Side-chain edits in a minibinder against an HD domain-containing protein

The surface covered by the binder, on an HD domain-containing protein from Liliopsida, was almost entirely helical and mixed hydrophobic side chains with acidic and basic ones. The binder, 93 residues long, met it mainly through its first two helices. All structures were computed, and every binding outcome was inferred from them rather than measured.

Target sequence: MSIVEKFLEEMGLEEGQREEIVAIIKGMGFKNEVSKKYVVEPTLEFGVVQDADRLDAIGAIGIARCFTYGGSKNSTLHDPKILPRDNLSKEKYMSKDEKQTSINHFHEKLFKLKDMMKTEAGKKRAEKRHKFMEDFVAEFYEEWSGRA

Starting binder sequence: MEEVLRKLRILREVYQLVEEGVLSSPEFPELAMKVVKALYLEFTREIEKAKKEYDGEYDDILDFLLEAAKEDSEEFYKKYEEKMKKIKEEENQ

Co-folded model of the target and the binder:
């Protein structure tokens, strides 16, 4: 029994609640389509953890993480010939081979996270960080094009 | 080391969200506090894992991060206890 499971048992949580919280904690790094054994109900507790994880991906720290990741993958910052992918176009324009740009990641994922917040507090905090990212990206394009 | 820092940032985000949520719903705090404690324990496990991974090479900074997390936790629980005491006082009126 893990330290977390022992702690939750000591706090008097029922088995179902313990499993739910453990699934939330493990799901924080869960991005694998193959592993679906952690079924997570939309609860306020899960929403808090989801919001925290998403908030960490946006705003000033999120911008820094986005470009650090791009650098580690030798991604270009921006290429006007490479358009952001959307859900409908990913099958054909999708790229096992296609180069991705760091700036497109904002349009493909980061700008969507504000609308995925589960808690009112998370929504408020995400709105501020989203606005900051919008302003950053707009200035990025101005500088890239020589207009700023 | 990146995973240690990520879990520390997640803890801090959760503290803020719970603080703001306590004012919004009285049913939220009990289960949220259990989640907070579980996340703190996972952070300490990540610290221990990193100490093993780096064979003690970064123990100084890992201990610094752990101490910072302990201070954050103490401040959070103090704020939480003050809010819960105020709520109980209102229920007695």
């Amino acid at each position: 029994m893990s330290i977390v499971e022992k702690f939750l048992e000591e706090m008097g949580l029922e088995e179902g609640q313990r499993e739910e919280i453990v699934a939330i904690i493990k799901g924080m790094g869960f991005k694998n389509e193959v592993s679906k054994k952690y079924v997570v109900e939309p609860t306020l507790e899960f929403g808090v953890v989801q919001d925290a994880d998403r908030l960490d991906a946006i705003g000033a720290i999120g911008i820094a993480r986005c470009f650090t990741y791009g650098g580690s993958k030798n991604s270009t910052l921006h290429d006007p010939k490479i358009l952001p992918r959307d859900n409908l176009s990913k099958e054909k324009y999708m790229s096992k081979d296609e180069k991705q740009t760091s700036i497109n990641h904002f349009h493909e994922k980061l700008f969507k996270l504000k609308d995925m917040m589960k808690t009112e507090a998370g929504k408020k905090r995400a709105e501020k960080r989203h606005k900051f990212m919008e302003d950053f990206v707009a200035e990025f394009y101005e500088e890239w094009s020589g207009r700023a | 080391m990146e995973e240690v820092l990520r879990k520390l940032r997640i803890l801090r985000e959760v503290y803020q969200l719970v603080e703001e949520g306590v004012l919004s719903s009285p049913e939220f705090p009990e289960l949220a506090m259990k989640v907070v404690k579980a996340l703190y324990l996972e952070f300490t496990r990540e610290i221990e894992k990193a100490k093993k991974e780096y064979d003690g090479e970064y123990d100084d900074i890992l201990d610094f991060l752990l101490e910072a997390a302990k201070e954050d936790s103490e401040e959070f629980y103090k704020k939480y206890e003050e809010k819960m005491k105020k709520i109980k006082e209102e229920e007695n009126q």

Each design was made from, and compared with, the best binder so far, called the working design. All edits were in the binder.

The K34Y variant was predicted to engage the target less strongly than the starting design did. In helix 2, K34 had rested against target L13. The variant could not be placed reliably on the target, so the contacts offered no explanation.

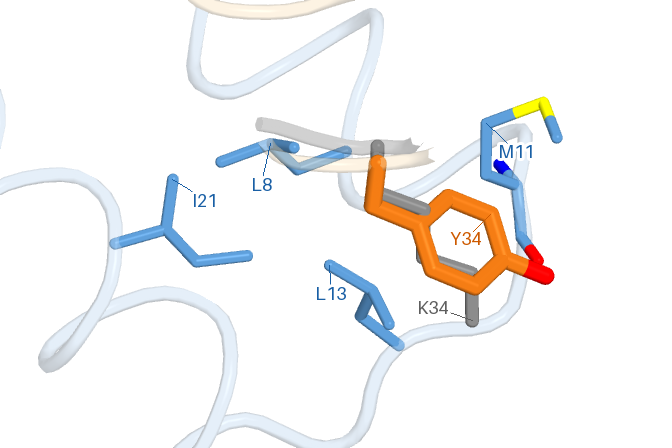
K34Y laid onto the earlier design's pose near target M11, L13 and I21, with the old side chain gray, the new one orange and target residues blue. The close-ups each come from a single predicted structure, whose polar contacts are dashed; only those that persist from model to model count as bonds in the text.

L39F made the binder bind worse in the prediction. L39, in helix 2, had touched target M28, and with phenylalanine no dependable binding position emerged. The rigid ring may have needed more room than the site allowed.

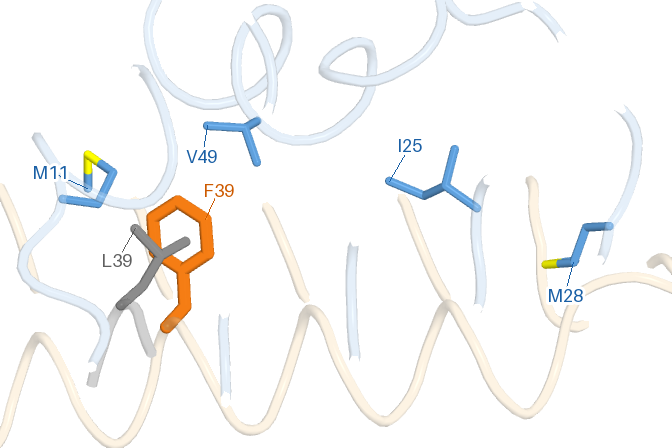
L39F with target I25, M28 and V49.

L17V/E20K/E42D was expected to render the binder less potent. In helix 1, L17 had nestled among target V48, D51, A52, L55 and A121, while E20 had touched A121 and formed a salt bridge with R125. Binder E42, in helix 2, had met target V4 and I25. The variant's placement was uncertain. Shorter side chains or a positive charge facing R125 could each have contributed.

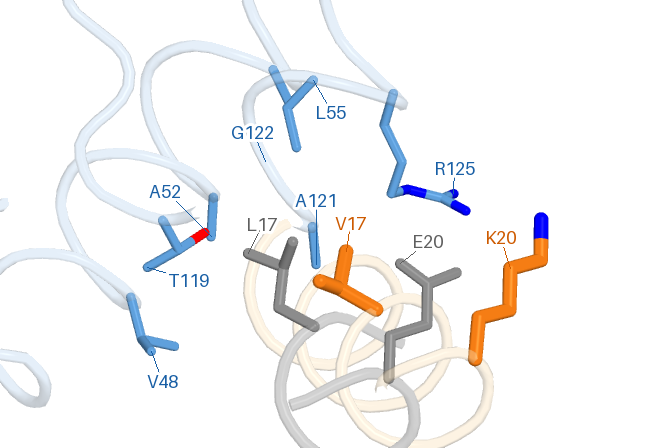
L17V and E20K laid onto the earlier design's pose near target V48, L55, A121 and R125.

The R9P variant was modelled as engaging the target less strongly. R9 had lain against target D56 and I61, forming a salt bridge with D56 despite the like charge of nearby R65. No reliable complex was obtained with proline, which cannot make that bridge and probably disturbed helix 1.

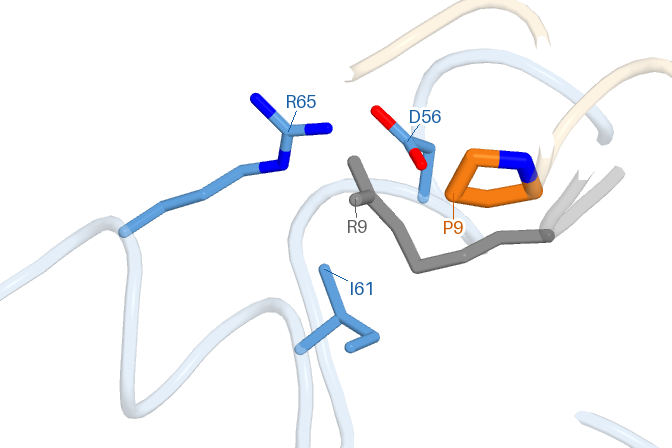
R9P with target D56, I61 and R65.

I10L worsened predicted binding. I10, in helix 1, had fitted against target M28, A52, D53 and D56, whereas the leucine variant had no well-defined position. The two residues are isomers, so side-chain shape may have mattered here.

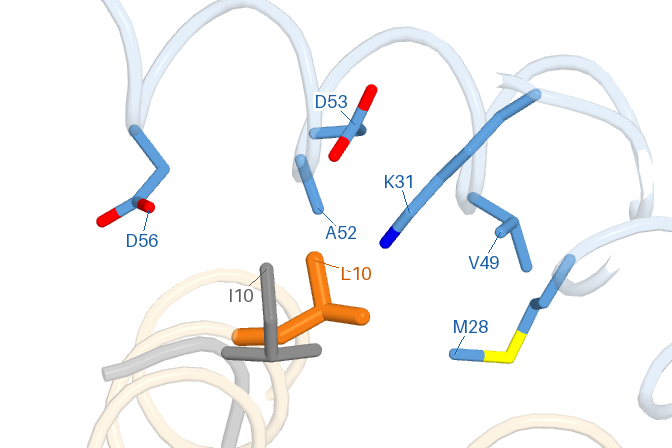
I10L with target M28, A52, D53 and D56.

L17F left the binder less potent by computation. The leucine's contacts around target V48, A52 and L55 could not be confirmed for phenylalanine, because the complex was uncertain. The hollow may have been too tight for a ring.

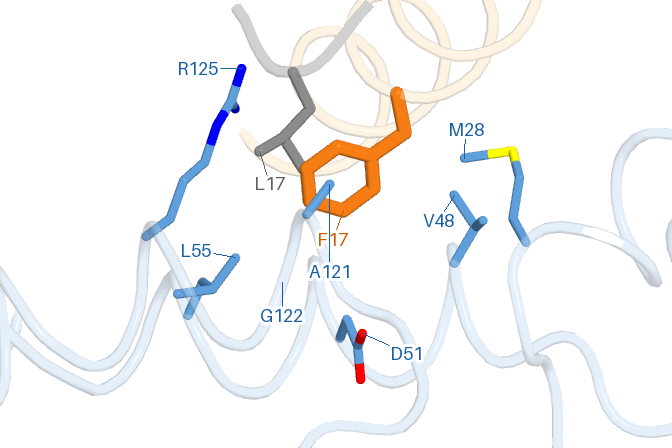
L17F with target V48, D51, L55 and A121.

The L17Q variant was predicted to engage the target less strongly, and it too lacked a trustworthy placement. Glutamine would bring a polar amide into leucine's largely nonpolar site. Together with the phenylalanine result, this suggested a need for both moderate size and hydrophobicity.

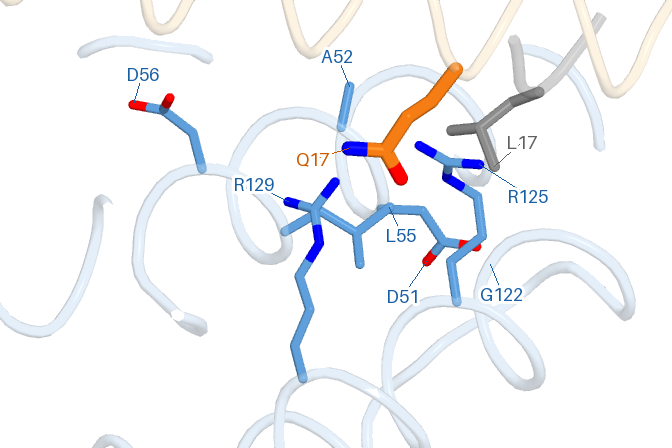
L17Q laid onto the earlier design's pose near target D51, A52 and L55.

L31M made the binder bind better in the model and was carried into the working design. Both side chains, in helix 2, leaned on target E45. Elsewhere, binder V35 gained contact with target V49, and binder E42 lost target V4. The flexible, unbranched methionine may have let the helix settle more comfortably.

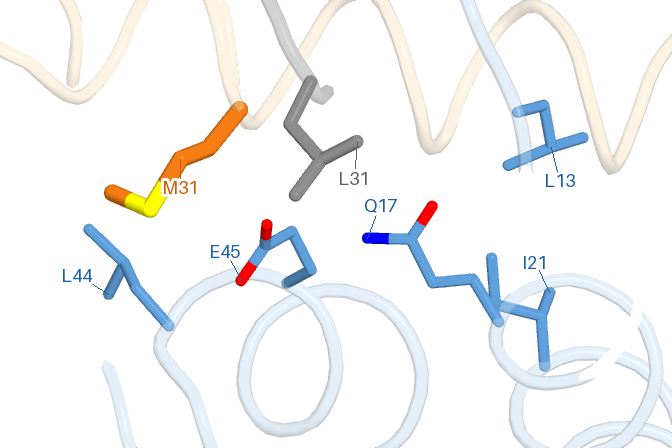
L31M with target Q17, I21 and E45.

V35L was expected to reduce potency relative to the working design. Like valine, leucine touched target E45 and V49 from helix 2, but the binder shifted. Binder I10, K34 and L41 gained contacts with target M28, L13 and I3, respectively, while binder R6 lost its hydrogen bond to the backbone of target I25. The larger side chain may have displaced the binder from a better fit.

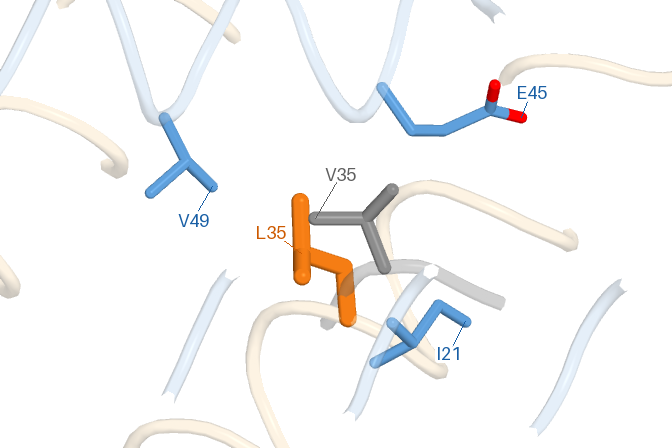
V35L with target I21, E45 and V49.

The R45K variant engaged the target less strongly in the prediction. Binder R45, in helix 2, had sat near another positive charge, R18, and lysine only grazed target S2. Binder L41 gained target F7, but the hydrogen bond from binder R6 to target I25 and the contact between binder V35 and target V49 disappeared. Why so conservative an edit had these effects was unclear.

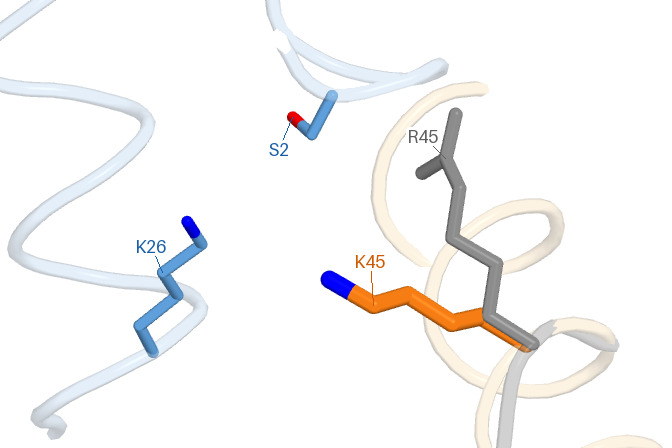
R45K near target S2 and K26, with the old binder laid onto the new pose.

E13T/A32M/I61Y made predicted binding far better, and all three edits entered the working design. In helix 1, E13 had touched target A52 and formed salt bridges with R125 and R129. Threonine gave up those bridges and contacted A52 and L55. In helix 2, A32 had made no consistent contact, whereas methionine reached target E45 and V48. Binder position 61, in helix 3, had no lasting target contact with either residue. The binder shifted, its I10 losing target A52 and D56 and its F28 losing target V48. New nonpolar contact may have outweighed the lost charge pairs, although no edit could be credited alone.

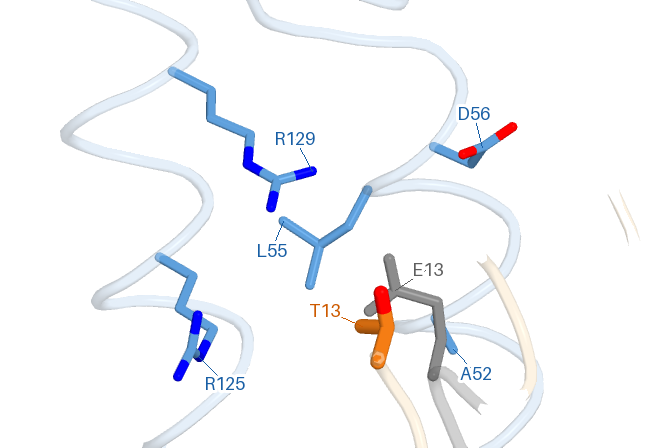
E13T with target A52, L55, R125 and R129.

F28L/M31R/M32Q rendered the binder far less potent by computation. F28, in the loop between the first two helices, had touched target L44, a contact that leucine did not keep. Arginine at 31 formed a hydrogen bond with target Q17 and a salt bridge with E45, and glutamine at 32 met L44 instead of E45 and V48. The binder moved, and helix 1 gained contacts with target D56, V49 and V48. The polar additions apparently failed to replace the hydrophobic fit, but the edits were not separated.

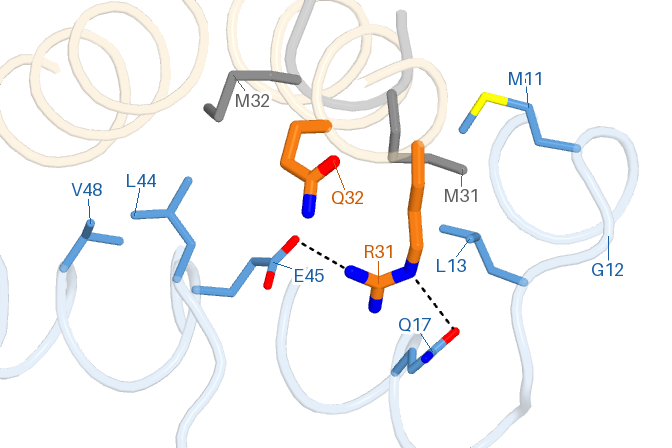
M31R and M32Q with target Q17, L44, E45 and V48.

The R6Y/Q16H/F28Y variant was predicted to engage the target far less strongly. In helix 1, R6 had formed a salt bridge with target D53 and a hydrogen bond to the I25 backbone, while tyrosine hydrogen-bonded to D53 and lay against D56. Binder Q16 had hydrogen-bonded to target R125, which histidine only brushed. Binder Y28 skimmed target E45 in place of F28's contact with L44. Any of these losses may have counted, and new contacts from binder I10 and F43 did not compensate.

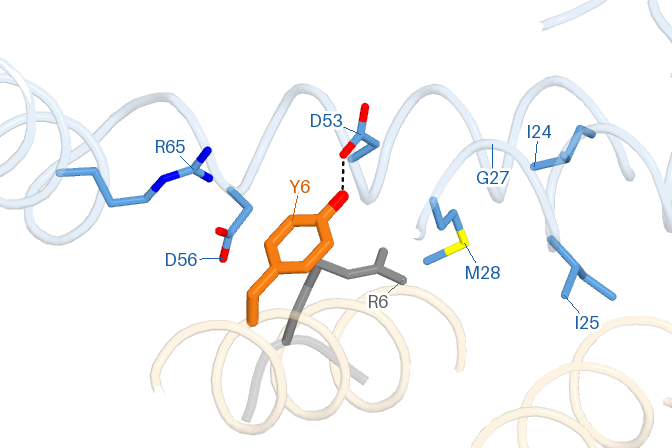
R6Y with target I25, D53 and D56.

E42V made modelled binding worse. The glutamate had lain along target V4 and I25, whereas valine touched F30. Binder E20 gained target A121, and binder V14 lost target V48. Valine, though hydrophobic, may have been too short to reach the original partners.

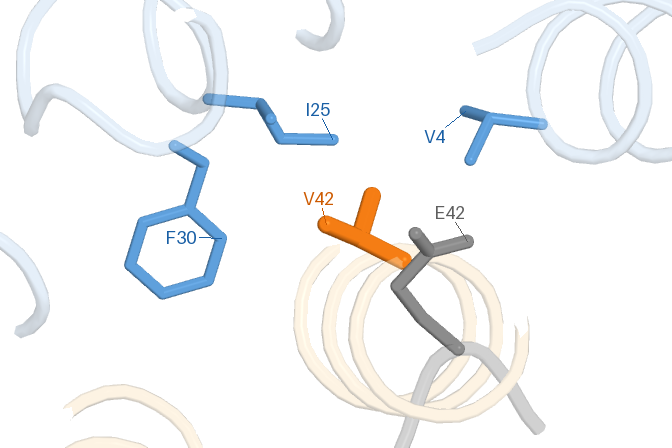
E42V with target V4, I25 and F30.

K7F was expected to leave potency about the same and was not kept. In helix 1, lysine had scarcely reached target I25, while phenylalanine rested against it. The closer contact brought no evident benefit.

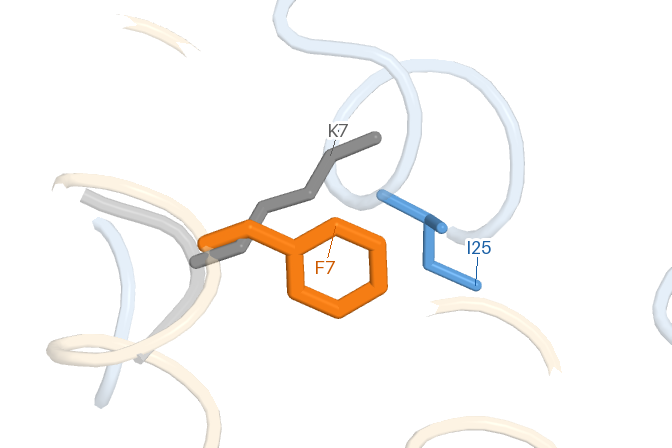
K7F with target I25.

The M31I variant was computed to engage the target less strongly than the working design did. Both residues touched target E45, so the contacts did not explain the difference. Since methionine had also outperformed leucine, the site may have preferred an unbranched hydrophobic chain.

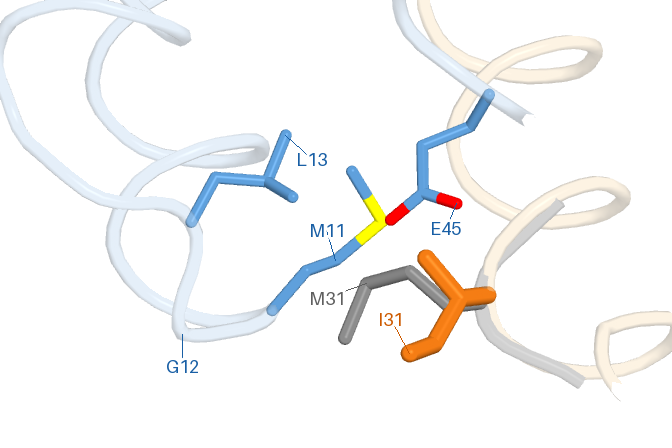
M31I with target M11, L13 and E45.

K34Y, applied to the current working design, made predicted binding better and was kept. Lysine had touched target M11, whereas the tyrosine ring spread across F7, M11 and L13, a hydrophobic patch suited to an aromatic face. Binder P29 replaced F28 against target L44. The same edit had fared worse in the starting design, so the intervening edits may have positioned helix 2 to accept the ring.

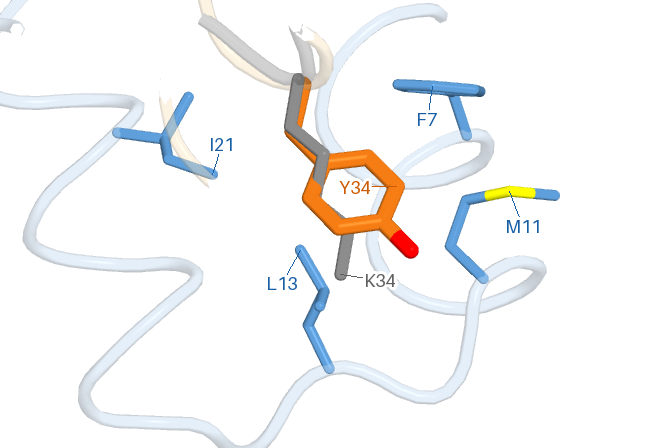
K34Y near target F7, M11 and L13, with the old binder laid onto the new pose.

The best design overall carried E13T/L31M/A32M/K34Y/I61Y. It was predicted to bind far better than the starting design, and its interface was modelled with confidence.

Final binder sequence: MEEVLRKLRILRTVYQLVEEGVLSSPEFPEMMMYVVKALYLEFTREIEKAKKEYDGEYDDYLDFLLEAAKEDSEEFYKKYEEKMKKIKEEENQ

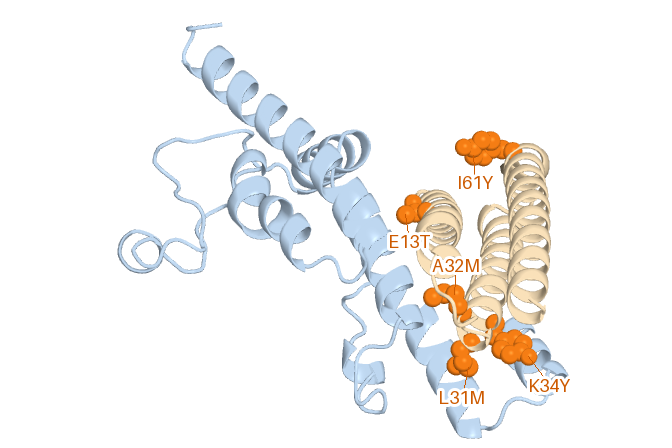
The final complex, with the target pale blue, the binder pale orange and side chains that differ from the start as orange spheres.

Against this target, the predictions favored a closely fitted hydrophobic core bordered by complementary polar groups. On binder helix 1, they favored leucine at 17, in the hollow around target V48, A52 and L55, and isoleucine at 10. The best design also kept binder R6 and R9 facing target D53 and D56, and binder Q16 and E20 facing target R125, although only R9 was edited alone. The salt bridges from binder position 13 were dispensable when threonine arrived alongside A32M and I61Y.

On binder helix 2, the predictions favored methionine at 31, valine at 35 and leucine at 39, along the target's I21, I25 and E45, with glutamate at 42 and arginine at 45. Methionine at 32 covered target V48 as part of the combined gain, and tyrosine at 34 suited target F7, M11 and L13 only once the other retained edits were present. The predictions disfavored proline at 9, rings at 17 or 39, glutamine at 17, extra bulk at 35, branched chains at 31, and polar residues at 31 and 32 combined with F28L.